The target is the type IV secretion protein Rhs from Bacillus, possibly a single domain of it.

Target sequence: MAGSVNATKMNKLKNAIQNNIFSVDELSEISKKMSDLGITKEYNEALIKLDFGKYLRGLIDDPPTAMRNPHAHHILFKKGLGQKQKILVQEGQEILRKHGIEPIIGEENLVWAPNTVIGQF

Starting binder sequence: SRRERNAYLGQIFIVFAYAALKAGYSFDDVLAFYRDAFGDSSLEEVIDDFRREYEPSPELDRELDEFARAFNARDKDSLFRHAQRILELLNQ

Backbone model:
Amino acid sequence: MAGSVNATKMNKLKNAIQNNIFSVDELSEISKKMSDLGITKEYNEALIKLDFGKYLRGLIDDPPTAMRNPHAHHILFKKGLGQKQKILVQEGQEILRKHGIEPIIGEENLVWAPNTVIGQF
Amino acid sequence: SRRERNAYLGQIFIVFAYAALKAGYSFDDVLAFYRDAFGDSSLEEVIDDFRREYEPSPELDRELDEFARAFNARDKDSLFRHAQRILELLNQ
Repeated sequence: MAGSVNATKMNKLKNAIQNNIFSVDELSEISKKMSDLGITKEYNEALIKLDFGKYLRGLIDDPPTAMRNPHAHHILFKKGLGQKQKILVQEGQEILRKHGIEPIIGEENLVWAPNTVIGQF
Repeated sequence: SRRERNAYLGQIFIVFAYAALKAGYSFDDVLAFYRDAFGDSSLEEVIDDFRREYEPSPELDRELDEFARAFNARDKDSLFRHAQRILELLNQ
């Protein structure tokens, strides 16, 4: 399947992941399969479109009740950086996966945060 | 540039160290990641590049020094504690 991506199947996969259908081991196997098929870029693009609030509520404990307007927050890769940083983000994602951490959907890189983010860009 | 790469990948390494050690990985697993990212560069060189790019607060700077000390001493428990504190400071 290298070089050809079925958008409908990718969207169904994204939705299945969002609904916590897959175990951690199954997510690792999916990531490896996307790499073997040469479509990791398309897979990552689909993953960033997840409703991470819905995903994270099925993955870890709910946010603290006192937290105002909680949202799922990536510890790394929080924002669209300039084009130079996109290359570094890709390199970091590759190294993280090589060493067993899913960069976009791994709970290790996701936390609850309040919706009072300041200093975007 | 190498300085920008070290500064960015240094943050990724700290996330990895925290996450891997929390999940029960060994120090050698943390070291394997480090070598993939930085080769033979010392962690002090990586941290110096971070300092040049981001000018850390005095508290963050002290935690980076303690993180490097723990890494060089192969002190898994200290490495985890300082990684956690660094991530808290970066996320403020």

Every structure described here, and every gain, loss or lack of change, is a computational estimate rather than a measurement.

## Variant 1: F33Y

With F33Y, predicted binding is weaker. In the starting design, F33 on binder helix 2 rests against the target's I95, L96 and H99. The tyrosine variant cannot be placed reliably on the target, so its contacts are unknown. The added hydroxyl may be costly to bury against this largely nonpolar patch. The starting design remains the current lead.

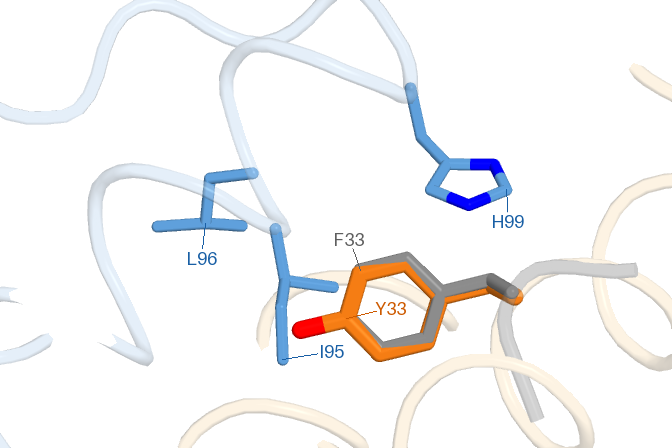
F33Y beside target I95, L96 and H99, with the old side chain in gray, the new one in orange and target residues in blue. Dashes in these pictures mark polar contacts in a single prediction; the text counts only contacts that most of the models share.

## Variant 2: A23K

The calculation favors A23K. The alanine, on binder helix 1, has no lasting contact with the target. Lysine reaches far enough to lie against target E108, form a salt bridge with it and donate a hydrogen bond to the backbone of target G100. A long, positive side chain appears to suit this acidic spot, and the variant becomes the current lead.

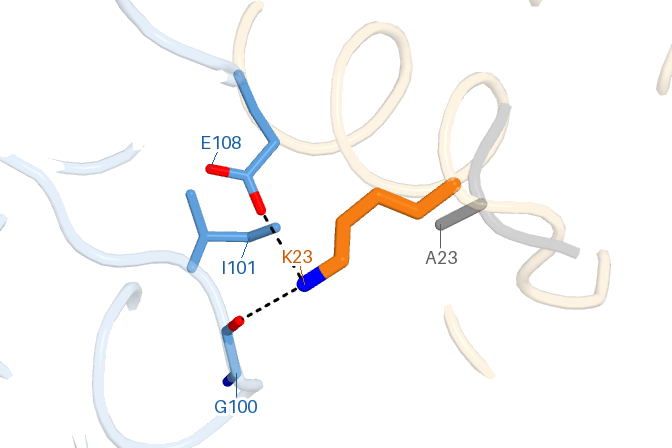
A23K with target G100, I101 and E108.

## Variant 3: K23Y/A37E

K23Y/A37E is far less likely to bind, by the model, and yields no dependable complex. Tyrosine lacks the charge that pairs K23 with target E108. On helix 2, glutamate puts a charge where A37 just grazes the target's nonpolar I95. Either change could be responsible, and neither is kept.

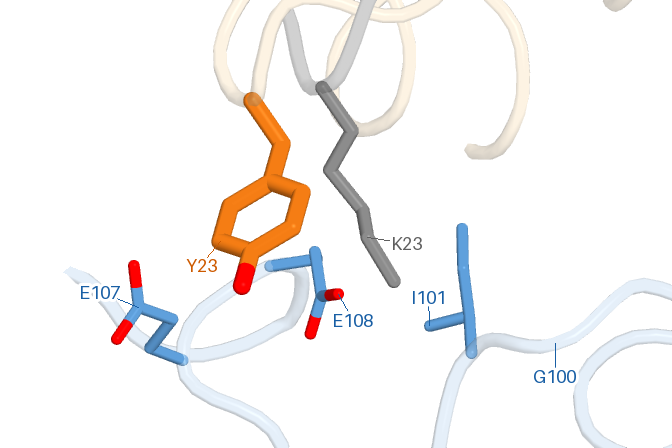
K23Y with target G100, I101, E107 and E108.

## Variant 4: Q11M/K23I/L87F

For Q11M/K23I/L87F, the predicted effect is strongly negative. In the current lead, Q11 has no steady partner, K23 pairs with target E108, and L87 on helix 5 leans on target I75. The variant's position on the target is uncertain. Removal of the lysine is a plausible cause, shared with variant 3, although the bulkier residue at 87 might also interfere.

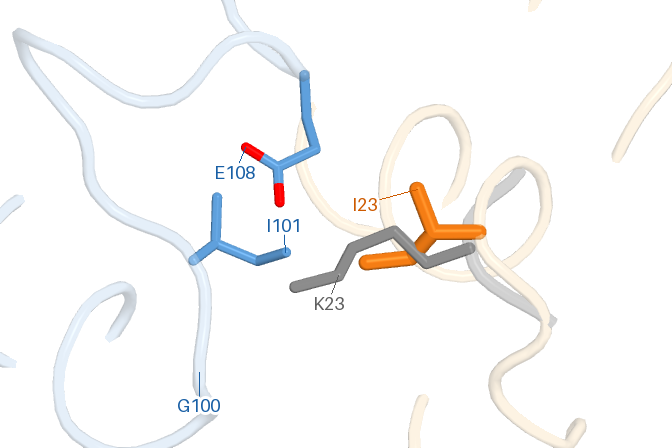
K23I, laid onto the earlier design's pose, with target G100, I101 and E108.

## Variant 5: V15F/Y25R

V15F/Y25R makes predicted binding much stronger. V15, on helix 1, touches only target I75, whereas phenylalanine spreads across I75, L76, L96, I101, E108 and N109. The ring seems to fill a largely hydrophobic hollow that valine leaves open. In the binder loop that follows, Y25 only brushes target H99 and G100, while arginine donates a hydrogen bond to the H99 backbone.

Binder K23 loses its bond to target G100 but gains a salt bridge with E107. This comparison cannot divide the credit between the substitutions, and both pass into the current lead.

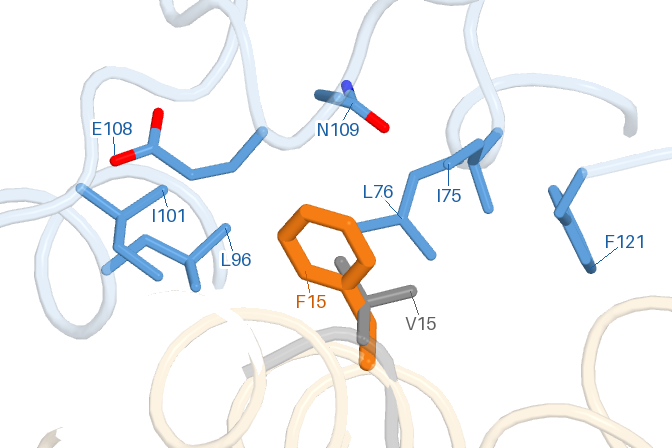
V15F among target I75, L76, L96, I101, E108 and N109.

## Variant 6: F27L/S41V/A68V

F27L/S41V/A68V leaves predicted binding essentially unchanged. These positions lie on binder helix 2, a loop and helix 4, respectively. None engages the target steadily before or after substitution, which fits the neutral result. The current lead stands.

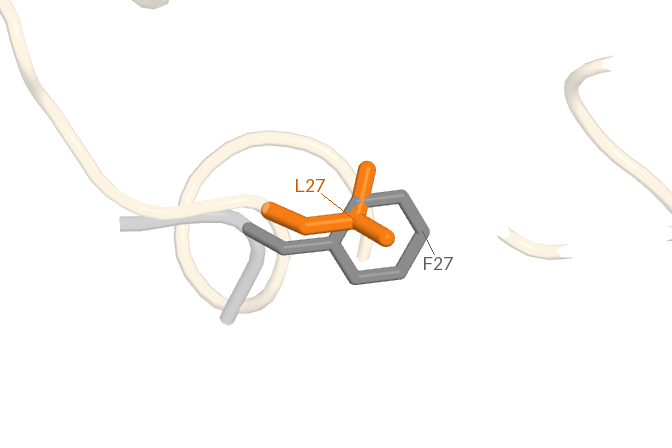
F27L, with no target residue close enough to be drawn.

## Variant 7: E4Y

The predicted effect of E4Y is neutral. E4, near the start of helix 1, lies against target K84 and forms a salt bridge with it. Tyrosine gives this up and only skims target L88. The ion pair appears dispensable, perhaps because water competes for charges at the rim of an interface. E4 stays.

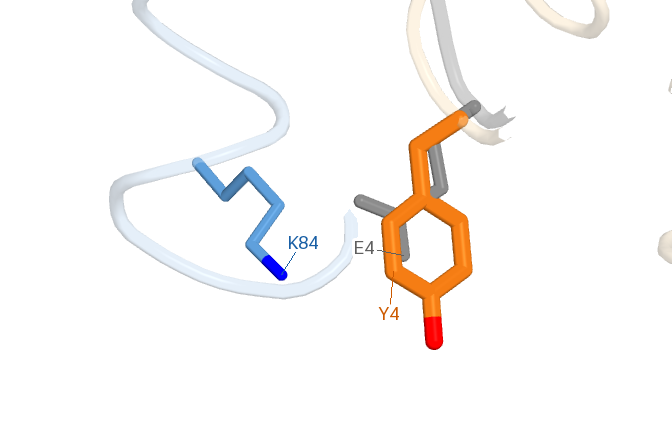
E4Y beside target K84.

## Variant 8: Y8V/F27L/D61Q

Y8V/F27L/D61Q is more likely to bind, by the model. On helix 1, valine keeps the tyrosine's contacts with target L88 and V89. Nearby, binder Q11 and I12 now reach target F77, and I12 also meets G92. Positions 27 and 61 have no steady contact in either design.

A smaller residue at 8 may let the helix settle more snugly, but that substitution is not tested alone. All three are carried into the current lead.

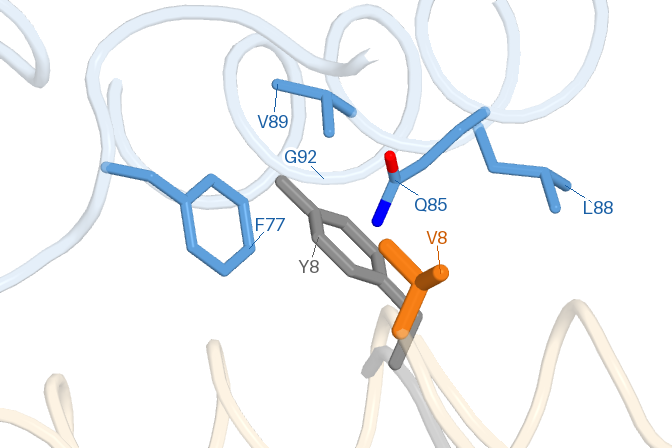
Y8V with target F77, Q85, L88, V89 and G92.

## Variant 9: F33R/E88D

The calculation strongly disfavors F33R/E88D. Arginine at 33 touches and hydrogen-bonds to target H99 but abandons the phenylalanine's contacts with I95 and L96. Binder position 88, on helix 5, has no steady partner as either acid. The likelier cause is therefore at 33, where a new hydrogen bond seems a poor exchange for nonpolar packing.

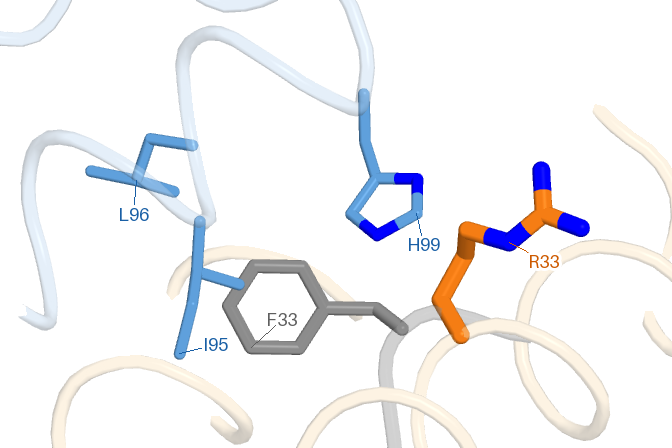
F33R with target I95, L96 and H99.

## Variant 10: A32R

A32R makes no appreciable difference to predicted binding. On helix 2, alanine and arginine alike only graze target H99, so the added length and charge find no real partner. Binder K23 picks up a salt bridge with target E108 without evident benefit, and the substitution is not kept.

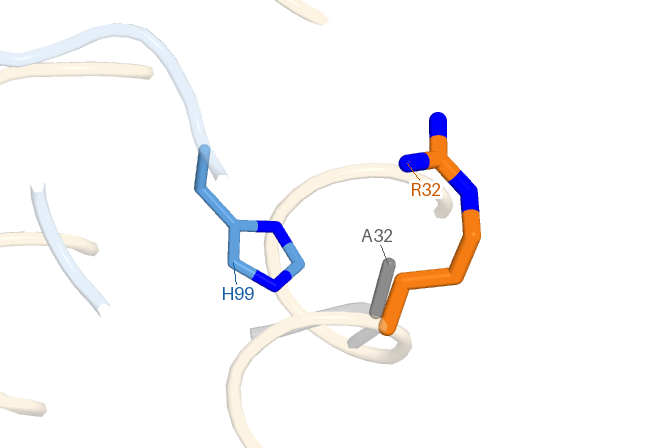
A32R near target H99.

## Variant 11: Q84M/E88T/N91V

Predicted binding is weaker with Q84M/E88T/N91V. All three lie on binder helix 5, where N91 rests on target I75 and hydrogen-bonds to its backbone and to H73. Valine cannot make these side-chain bonds and only brushes target I75, I118, G119 and F121. Binder position 84 stays clear of the target, and T88 scarcely reaches F121.

Loss of the asparagine's amide is the simplest explanation, though binder Q11 and I12 also lose contact with target F77.

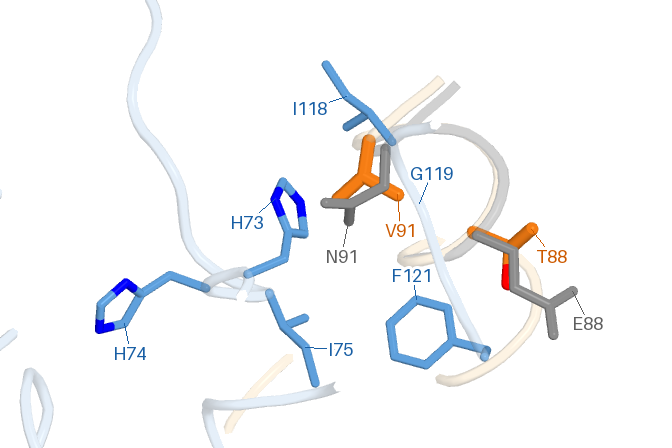
N91V and E88T with target H73, I75, I118, G119 and F121.

## Variant 12: Q11I/F15Y

Q11I/F15Y has a negative predicted effect. Isoleucine at 11 touches target F77, as glutamine does. Tyrosine at 15 retains most of the phenylalanine's partners and adds a hydrogen bond to the backbone of target N109, but loses E108. Binder contacts from I12 to F77, A19 to E108 and K23 to E107 also disappear. The hydroxyl may nudge helix 1 out of place, although Q11I could contribute.

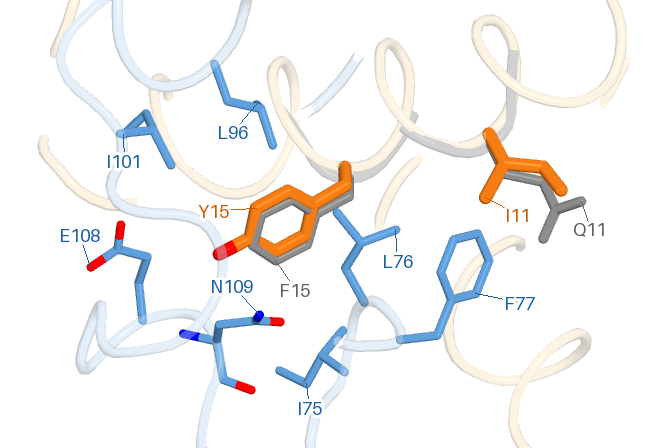
F15Y and Q11I with target I75, L76, F77, L96, I101, E108 and N109.

## Variant 13: I12F/F33H

By the model, I12F/F33H is about as likely to bind as the current lead. Phenylalanine at 12 keeps the isoleucine's contacts with target L76, F77, G92 and L96 and extends to V89 and Q93. Histidine at 33 still meets target I95 and H99 but no longer L96. A gain at one site may offset a loss at the other, or both may simply be tolerated. Neither is adopted.

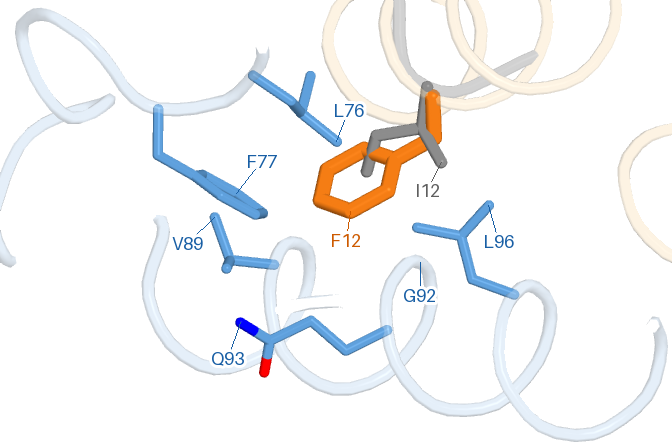
I12F with target L76, F77, V89, G92, Q93 and L96.

## Variant 14: A32R/D36E

The calculation neither favors nor disfavors A32R/D36E. R32 again only skims target H99. On the same helix, glutamate at 36 preserves the aspartate's salt bridge with target K98 and hydrogen bond to H99, and also touches I95. Either acid seems able to serve this site, and the current lead is retained.

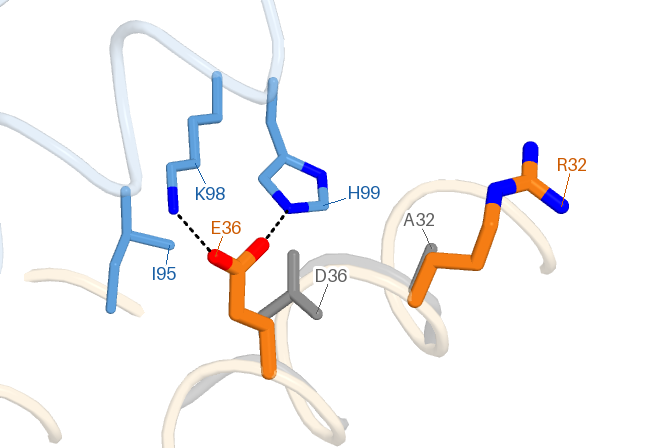
D36E and A32R with target I95, K98 and H99.

## Variant 15: A20V/E88R

With A20V/E88R, predicted binding stays about level. Valine on helix 1 turns the alanine's glancing touch on target I101 into real packing. Arginine on helix 5 lies against target F121 and hydrogen-bonds to its backbone, where glutamate has no steady partner. The contacts do not explain why these additions bring no gain, and the variant is set aside.

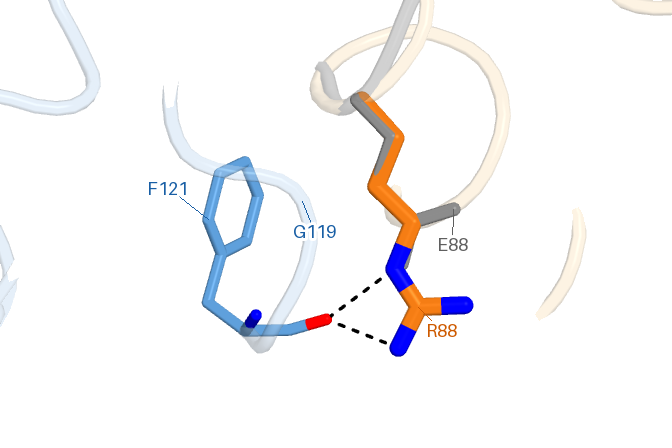
E88R with target G119 and F121.

## Variant 16: E4R/F15R

E4R/F15R is much less likely to bind, by the model. Arginine at 4 trades the salt bridge with target K84 for contact with L88. Arginine at 15 hydrogen-bonds to the backbone of target I75 and touches I75 and L76, but loses L96, I101, E108 and N109.

Since variant 7 tolerates losing the K84 bridge, replacing the ring with a charge in the hydrophobic hollow is the likelier cause. Repulsion between binder R4 and target K84 may add to it.

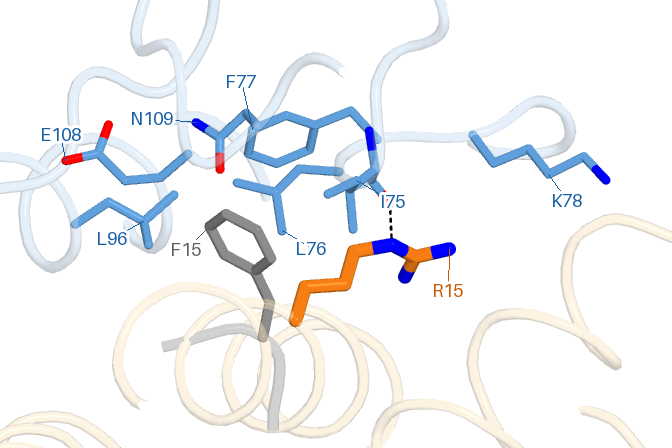
F15R with target I75, L76, L96, E108 and N109.

## Variant 17: I12V/F15L/F16A

The calculation disfavors I12V/F15L/F16A. Each substitution shrinks a side chain on the binding face of helix 1. V12 loses target L76, and L15 retains only L76 and N109. A16 hardly reaches target L96 and I101, whereas F16 rests on both and on H99. Thinner hydrophobic packing probably explains the result, though each position's share is unknown.

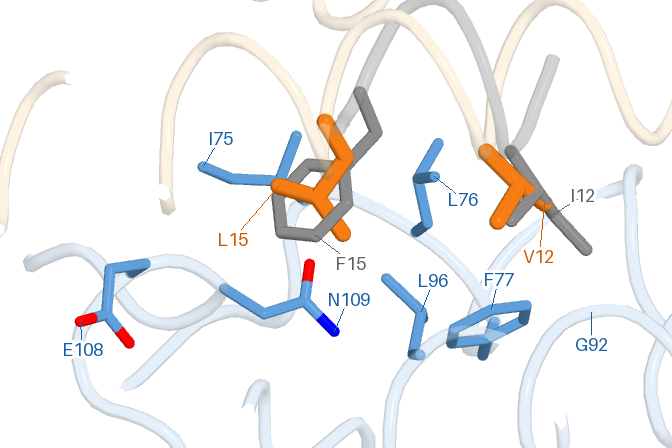
F15L and I12V with target I75, L76, F77, G92, L96, E108 and N109.

## Variant 18: F15V

F15V makes predicted binding much weaker. Of the phenylalanine's partners in the hollow, valine keeps only target L76, and binder Q11 loses F77 as well. Because this substitution stands alone and R25 remains, it shows how heavily the current lead depends on the ring. It also suggests that V15F supplies much of the gain in variant 5.

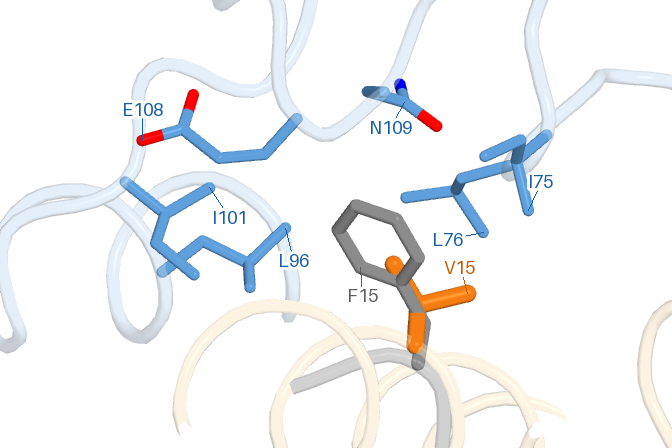
F15V among target I75, L76, L96, I101, E108 and N109.

## What the target asks of a binder

The best design overall is variant 8, which carries Y8V/V15F/A23K/Y25R/F27L/D61Q relative to the start. It has a confidently modelled interface and much stronger predicted binding than the starting design.

Final binder sequence: SRRERNAVLGQIFIFFAYAALKKGRSLDDVLAFYRDAFGDSSLEEVIDDFRREYEPSPELQRELDEFARAFNARDKDSLFRHAQRILELLNQ

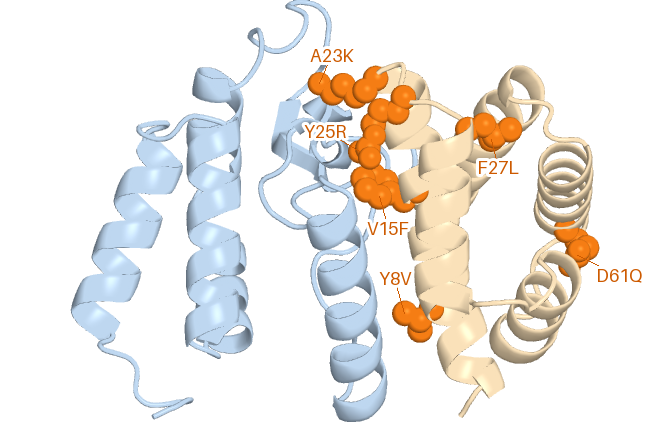
The whole final complex, with the target in pale blue, the binder in pale orange and side chains that differ from the start as orange spheres.

The predictions favor a hydrophobic core built around binder F15, which fills the hollow lined by target I75, L76, L96 and I101. Binder I12, F16 and F33 extend that core toward target F77, I95 and H99, and a compact valine suffices at 8 against target L88 and V89.

Around the core, the predictions favor matched polar groups: lysine at 23 for target E107 and E108, and aspartate or glutamate at 36 for target K98 and H99. Binder N91, bonding to target H73 and the I75 backbone, and R25, bonding to the H99 backbone, also seem worth keeping, though neither is tested alone. Binder positions 4 and 32 appear more permissive.

The calculation argues against shrinking the core side chains, placing tyrosine or arginine at 15 or 33, or removing the charge at 23, although much of this evidence comes from combined substitutions. On this target, an extra hydrogen bond does not appear to compensate for lost hydrophobic fit.